The starting design was a helical minibinder of 64 residues, set against a lysozyme inhibitor LprI-like N-terminal domain-containing protein.

Target: MKTAILTAAMVLAMPAFAFSQDKCYDDAKDQAALNECADAAFKKSDMKLNELYKQIEARLNDDADAKKLLIQAQRDWVKFRDAECSFQTAEAAGGSMMPMLVAQCMDSLAQARVKDFEGYLNCEEGDMSCPVPAAN

Starting binder: ASQLLKDIAREIFAQLERSAQEKGQEEDIEAARSMLANVDKMTDTELMEAIREAVYRMAQLRNM

The predicted pose of the binder on its target:
């Protein structure tokens, strides 16, 4: 009796996973590795943003007009993110560090948008500026 | 890898100083010099944040 449970150990390694971004930069041996570190950071914030977007979209299921406004706002925000980060990094164009700088720029903007979406999902009661209804 | 990121940061902060000098922006000159003086004391997170700020400031200087 008592089966081995060693296969669950990967799930319990989450604290070590939380330190991987600092270790990524410390372990990077060249510009390509630094670029990959910055890309991973952006993918993480982008994933978080997409999770929050789906939560907001679900709260708007009974309000088709508000849902259309959300969709348009997020599409325009993605276009802004890409254009702004191309603008900020224009002098690095054609250089080996440009992917790192672009990814860092996109990560920074995505984190700011995550804060906005977290705020929308957790508005104080009676906040007239809140675009998202309470969950229940 | 920390030394590689420090070398990249120094290059970027020196570029900010030059861009700020060309535009006569004394606050940006002093900020770039402070970043250069502190590179060796910064963590990777602090360096990446400072790099992002420097790139943003250089983009603003280009529009002046």
């Amino acid at each position: 009796m008592k089966t081995a449970i060693l296969t669950a150990a990967m799930v319990l390694a989450m604290p070590a996973f939380a330190f991987s971004q600092d270790k990524c930069y410390d372990d990077a041996k060249d510009q390509a590795a630094l670029n990959e570190c910055a890309d991973a950071a952006f993918k993480k914030s982008d994933m978080k943003l997409n999770e929050l977007y789906k939560q907001i979209e679900a709260r708007l299921n009974d309000d088709a007009d508000a849902k259309k406004l959300l969709i348009q706002a997020q599409r325009d925000w993605v276009k802004f993110r890409d254009a702004e980060c191309s603008f900020q990094t224009a002098e690095a164009a054609g250089g080996s560090m440009m992917p790192m700088l672009v990814a860092q720029c996109m990560d920074s903007l995505a984190q700011a948008r995550v804060k906005d979406f977290e705020g929308y999902l957790n508005c104080e009661e009676g906040d007239m500026s809140c675009p998202v209804p309470a969950a229940n | 890898a920390s030394q590689l990121l420090k070398d990249i940061a120094r290059e970027i902060f020196a570029q900010l100083e030059r861009s700020a000098q060309e535009k006569g922006q004394e606050e940006d000159i002093e900020a770039a010099r402070s970043m250069l003086a502190n590179v060796d004391k910064m963590t990777d997170t602090e360096l990446m944040e400072a790099i992002r700020e420097a790139v943003y400031r250089m983009a603003q200087l280009r529009n002046m």

Every structure and binding effect here was computed, and none was measured.

The binder's third helix made most of the contacts, running from the target's acidic D22 and D26, past Q104, to F87 and E91. On the binder's first helix, L4 rested on target D30 and L34, while I8 and I12 met target M97. Each variant below was built on the incumbent, the best design up to that point, and compared with it.

## A1I+Q15K

Binder A1, at the N-terminus, grazed target D26, while Q15 in the first helix had no lasting contact. With A1I+Q15K, predicted affinity fell sharply. The variant could not be placed reliably on the target, so no contacts were available to explain the loss or assign it to either change.

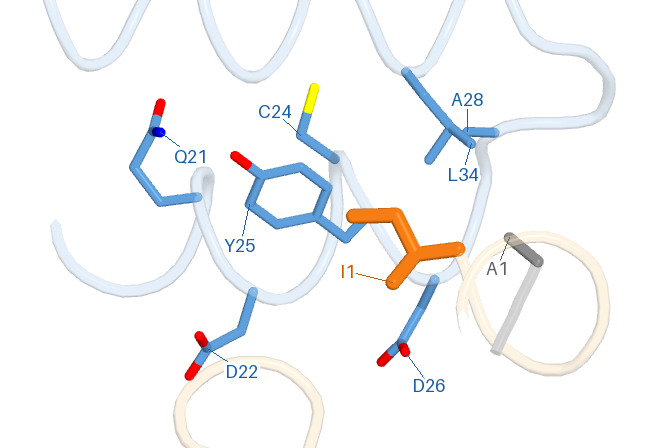
A1I overlaid on the incumbent's pose, with the old side chain gray, the new one orange and target residues, including Y25 and D26, blue. Dashes in these pictures mark polar contacts in a single prediction; the text counts only contacts that most of the models share.

## A1L

This variant changed only the alanine beside target D26. With A1L, the complex was predicted to form far less readily, and again no dependable pose emerged. The binder's tip may have had little room for a large hydrophobic side chain.

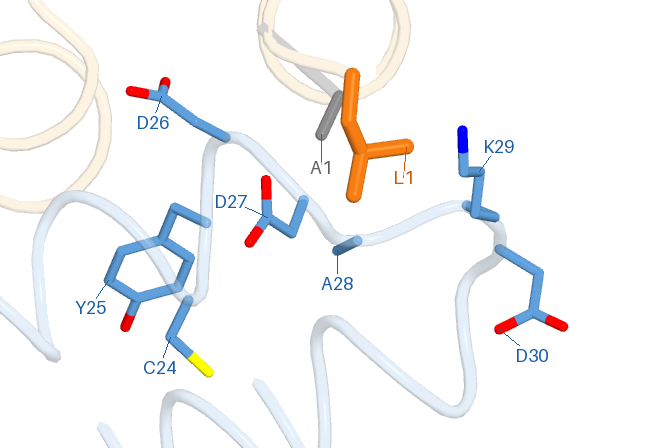
A1L overlaid on the incumbent's pose, near target Y25, D26 and A28.

## V55D

Binder V55, midway along the third helix, nestled against target Q88, T89 and L101. The V55D variant was modelled to bind far more loosely, and its placement was uncertain. Aspartate probably paid heavily for giving up water in a spot that had suited a nonpolar valine.

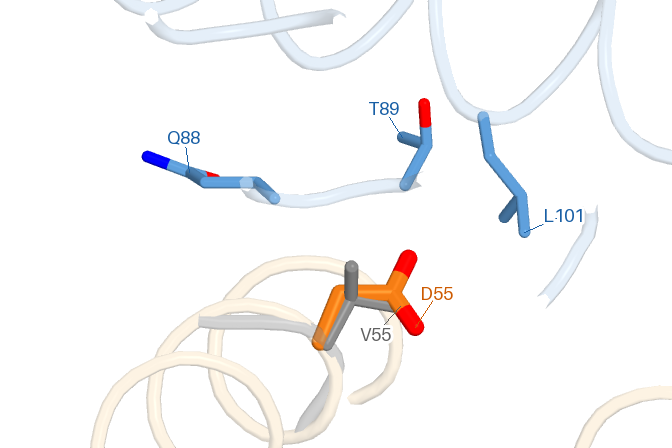
V55D overlaid on the incumbent's pose, among target Q88, T89 and L101.

## D44G

Early in the third helix, binder D44 lay against target Y25 and near target D26, another negative charge. After D44G, the binder was predicted to hold on far more tightly, and this variant became the incumbent.

Glycine only brushed target D22 and Y25, but the binder's N-terminus gained hydrogen bonds: from the A1 backbone to target D26, and from S2 to the backbones of target Y25 and A28. Removing the repulsion likely let this end of the binder settle.

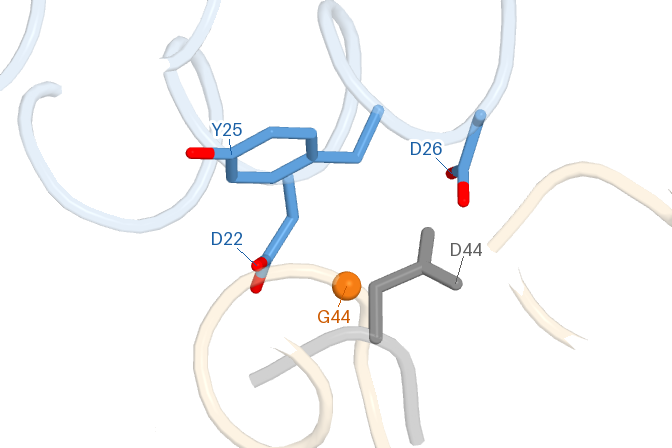
D44G beside target D22, Y25 and D26.

## L4D

Binder L4 leaned on target D30 and L34 from the first helix. For L4D, predicted affinity was much lower than the incumbent's. The aspartate made only glancing contact with target K29 and D30. The change likely sacrificed a useful leucine pairing while bringing two acids together.

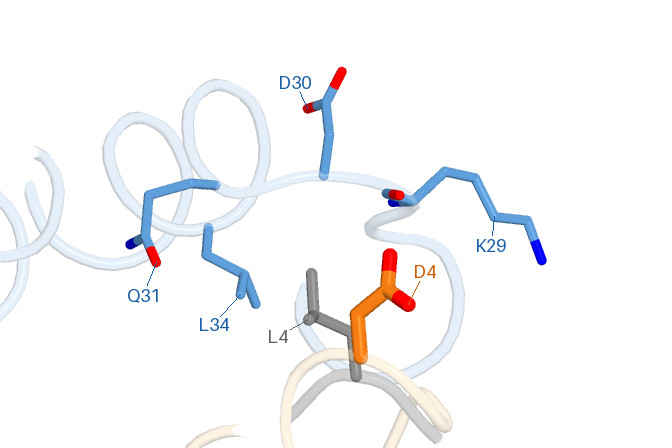
L4D near target K29, D30 and L34.

## M48Q+N63L

In the third helix, binder M48 sat against target Y25, M100 and Q104, while N63 just reached target F87. When modelled, M48Q+N63L appeared to enhance binding, and both changes were carried forward.

Q48 stayed against target Y25 and Q104, and L63 settled onto target F87. Binder R62 gained a hydrogen bond to the backbone of target Q88, though binder Y56 eased off that residue. Leucine against an aromatic ring was a plausible source of the gain, but neither change was tested alone.

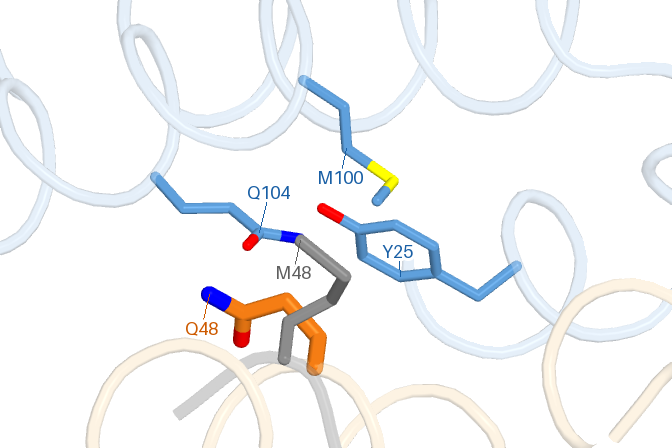
M48Q with target Y25, M100 and Q104.

## A1L+L4V

The backbone of binder A1 hydrogen-bonded to target D26, and L4 still met target D30 and L34. With A1L+L4V, affinity was expected to decrease. L1 only skimmed target Y25 and D26, without the hydrogen bond, while V4 touched target K29, D30 and L34. The loss fitted the earlier A1L result, although the shorter valine may have contributed.

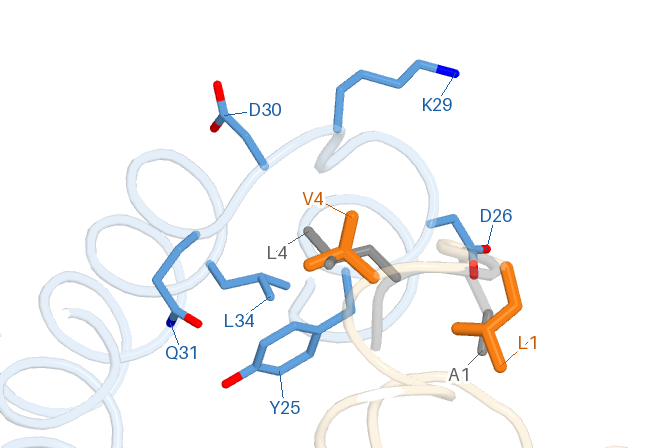
A1L+L4V near target Y25, D26, D30 and L34.

## G44N+Y56H

Both third-helix positions made light contact, G44 with target D22 and Y25, and Y56 with target Q88. With G44N+Y56H, the complex was predicted to form about as readily, so the incumbent stayed.

N44 hydrogen-bonded to target D22 and D26, while H56 remained peripheral. However, binder A1 and T45 lost their backbone hydrogen bonds to those same acids, so gains and losses may have cancelled. Asparagine is close to aspartate in size, which suggested that charge had been the trouble with D44.

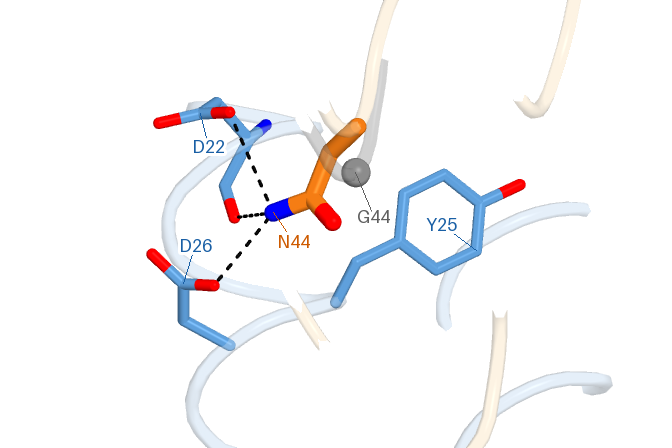
G44N beside target D22, Y25 and D26.

## L4P+Q48L

Binder L4 contacted target D30 and L34, and Q48 contacted target Y25 and Q104. The L4P+Q48L variant was computed to bind much more loosely.

L48 made the same contacts as the original methionine, whereas P4 met only target K29. Binder R62 also lost its bond to the target Q88 backbone. Proline, which is short and constrains the backbone, was the likelier cause, though the two effects could not be separated.

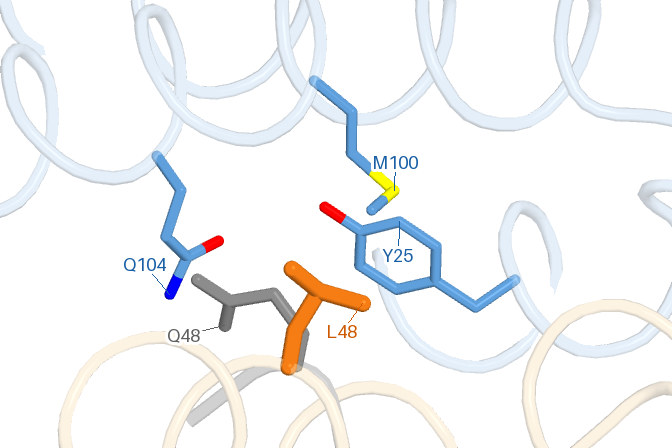
Q48L with target Y25, M100 and Q104.

## R62Y

Near the end of the third helix, binder R62 formed a salt bridge with target E91 and hydrogen bonds to the backbones of target F87 and Q88. After R62Y, the predicted grip was looser than the incumbent's.

Tyrosine lay against target F87 but replaced none of those polar contacts, which likely depended on arginine's charge and multiple hydrogen-bond donors. A new bond from binder Q48 to target D107 apparently did not compensate.

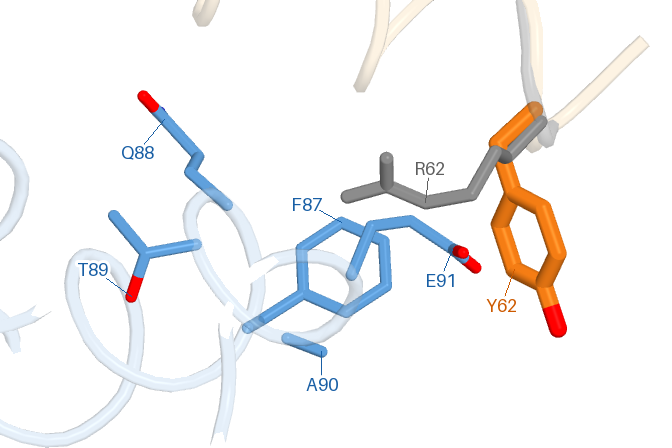
R62Y alongside target F87, Q88 and E91.

## A1K+I51W

Binder A1 had its backbone bond to target D26, and I51 in the third helix lightly touched target L101 and Q104. For A1K+I51W, computed affinity was far lower, and there was no reliable pose to inspect. Either larger side chain could have caused crowding.

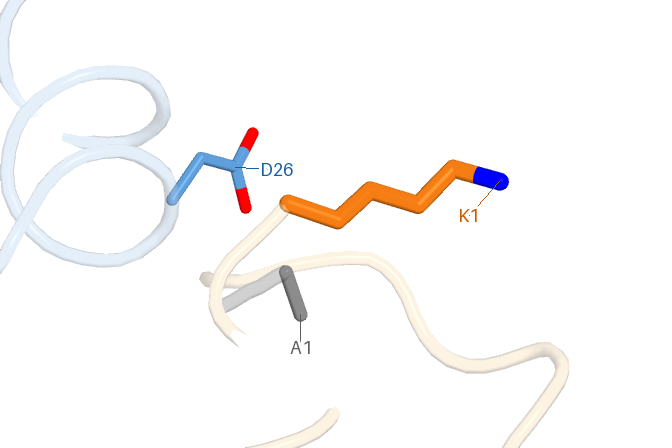
A1K overlaid on the incumbent's pose, next to target D26.

## R52G

From the middle of the third helix, binder R52 hydrogen-bonded to target Q88 and stretched across target Q104, C105 and S108. In the model, R52G appeared to strengthen binding, and it joined the incumbent.

Glycine scarcely reached target Q104, but binder Q48 now met target M100, and binder Y56 returned to target Q88. Removing the bulky arginine may have let the helix seat better, outweighing both the lost contacts and glycine's usual cost to helix stability.

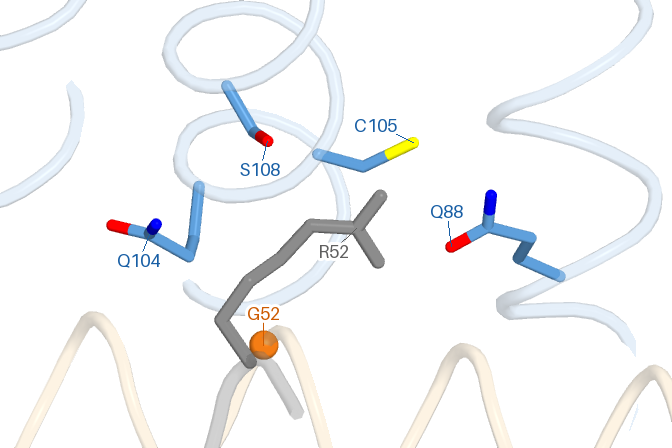
R52G facing target Q88, Q104, C105 and S108.

## L63V

Binder L63 rested on target F87 at the end of the third helix. With L63V, affinity was predicted to stay about the same, and leucine was kept. Valine also reached target F87, suggesting that a smaller hydrophobic side chain was enough there.

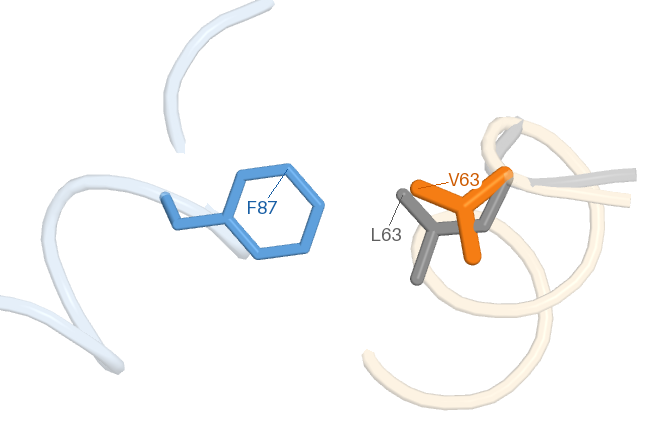
L63V next to target F87.

## G52N

Binder G52 had only faint contact with target Q104. With G52N, the complex was expected to form less readily. Asparagine pressed against target Q104 and hydrogen-bonded to target S108, while binder T43 lost its bond to target D22. As with arginine, local contacts here seemed to come at the expense of the wider fit.

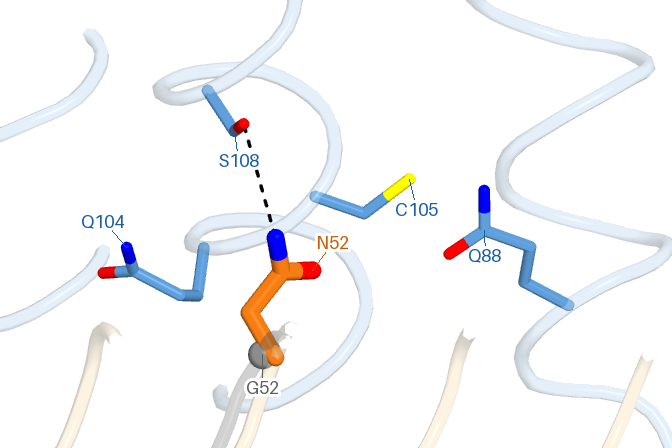
G52N facing target Q104 and S108.

## A59L

Binder A59, in the third helix, was tucked against target F87 and Q88. The A59L variant was predicted to bind more loosely. Leucine kept both partners, but binder V55 and Y56 came away from target Q88, and binder R62 lost its bond to the target F87 backbone. The extra bulk probably acted as a wedge.

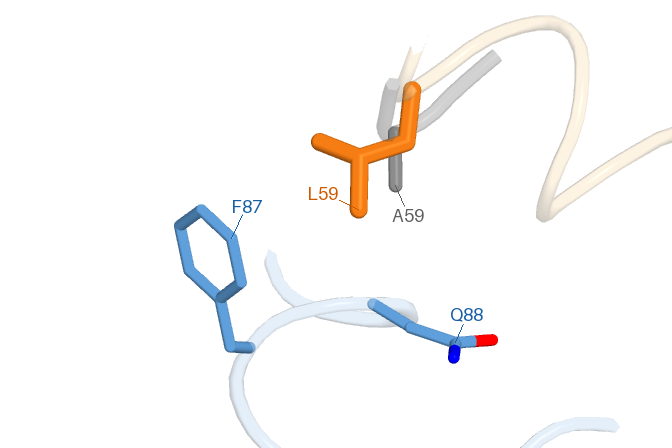
A59L against target F87 and Q88.

## A59E+L63K

Binder A59 and L63 both touched target F87, with A59 also meeting target Q88. After A59E+L63K, the modelled hold was far weaker than the incumbent's.

Both new residues reached target F87, but binder V55 lost target Q88, and binder R62 lost its bonds to the target backbone. Long, charged side chains were likely a poor match for this snug aromatic patch, though their separate costs were unknown.

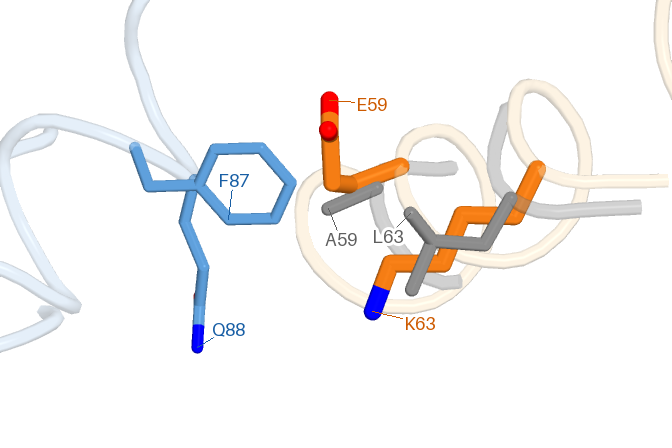
A59E+L63K near target F87 and Q88.

## S2D+E49L

In the N-terminal loop, binder S2 hydrogen-bonded to the backbones of target Y25 and A28, while E49 in the third helix grazed target Q104. For S2D+E49L, predicted affinity was lower.

D2 lost serine's bonds and sat near the like-charged target D26, whereas L49 stayed as marginal as the glutamate. That pointed toward S2D, without isolating it.

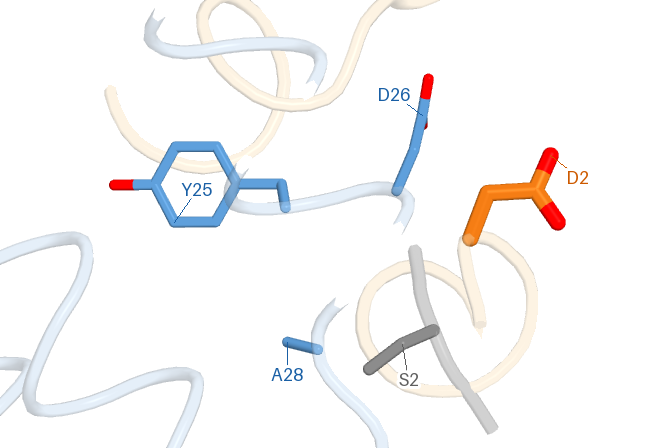
S2D near target Y25, D26 and A28.

## S19A

Binder S19, in the first helix, had no consistent contact with the target. When modelled, S19A appeared to leave binding essentially unaffected, and it was not kept. Alanine likewise stayed clear of the interface, which probably explained the result.

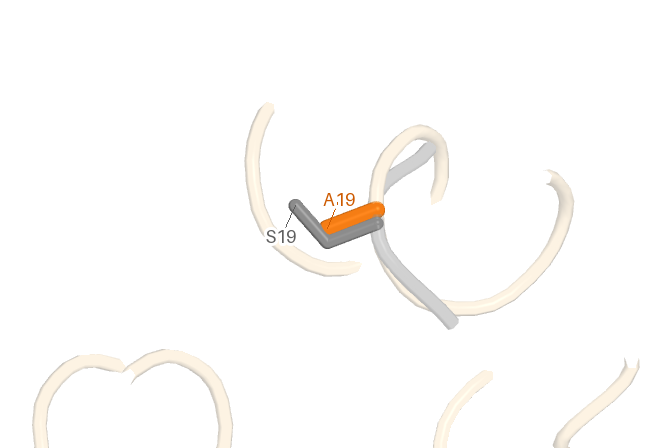
S19A, with no target residue near enough to show.

## A1Y+L5V

Binder A1 bonded through its backbone to target D26, and L5 in the first helix lay against target Y25 and L34. With A1Y+L5V, predicted affinity dropped steeply, and no trustworthy pose remained. Bulk at position 1 was again a suspect, but shortening L5 could also have cost hydrophobic contact.

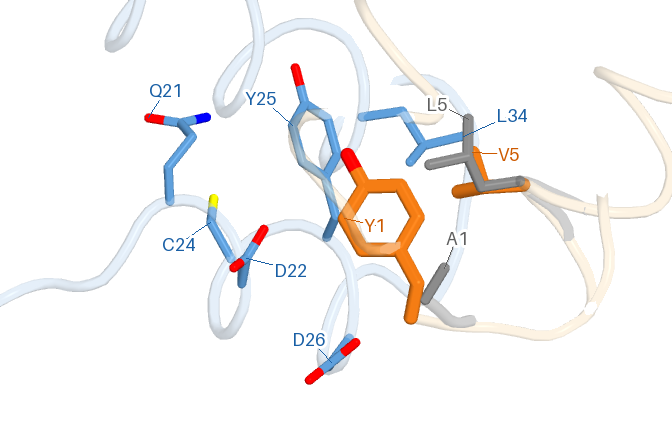
A1Y+L5V overlaid on the incumbent's pose, near target Y25, D26 and L34.

## What the predictions favored

The best design combined D44G+M48Q+R52G+N63L and was predicted to bind far more tightly than the start, with a confidently modelled interface.

Final binder: ASQLLKDIAREIFAQLERSAQEKGQEEDIEAARSMLANVDKMTGTELQEAIGEAVYRMAQLRLM

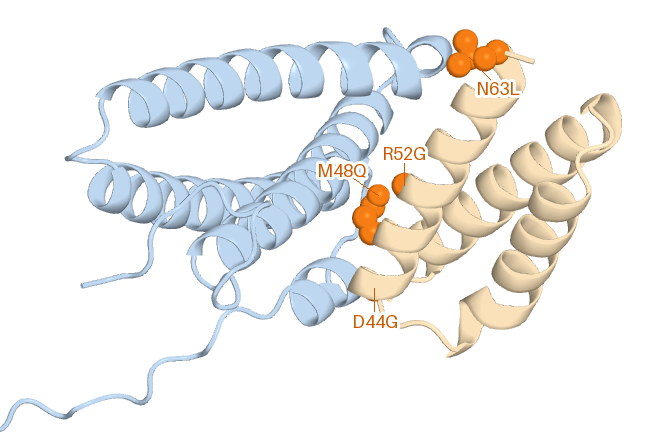
The final complex, with the target pale blue, the binder pale orange and the side chains that differ from the start shown as orange spheres.

Around the target's acidic D22, D26 and D30, the predictions favored uncharged binder residues. Aspartate fared poorly at positions 4 and 44, and at position 2 within a pair. Glycine suited position 44, and asparagine appeared tolerable. Small A1 and S2 supplied hydrogen bonds, as did T43 and T45, while L4 and L5 covered target L34. Every variant that enlarged position 1 lost predicted affinity, although only leucine was tested alone.

Along the binder's third helix, the predictions favored a close fit: glycine at 52, nonpolar valine at 55 and alanine at 59. Bulk at 52 or 59 and an acid at 55 were the things to avoid. Q48 spanned target Y25, M100 and Q104, though its own contribution remained unresolved. At the far end, the preferred residues were arginine at 62, bridging to target E91 and the nearby backbone, and leucine or valine at 63, resting on target F87.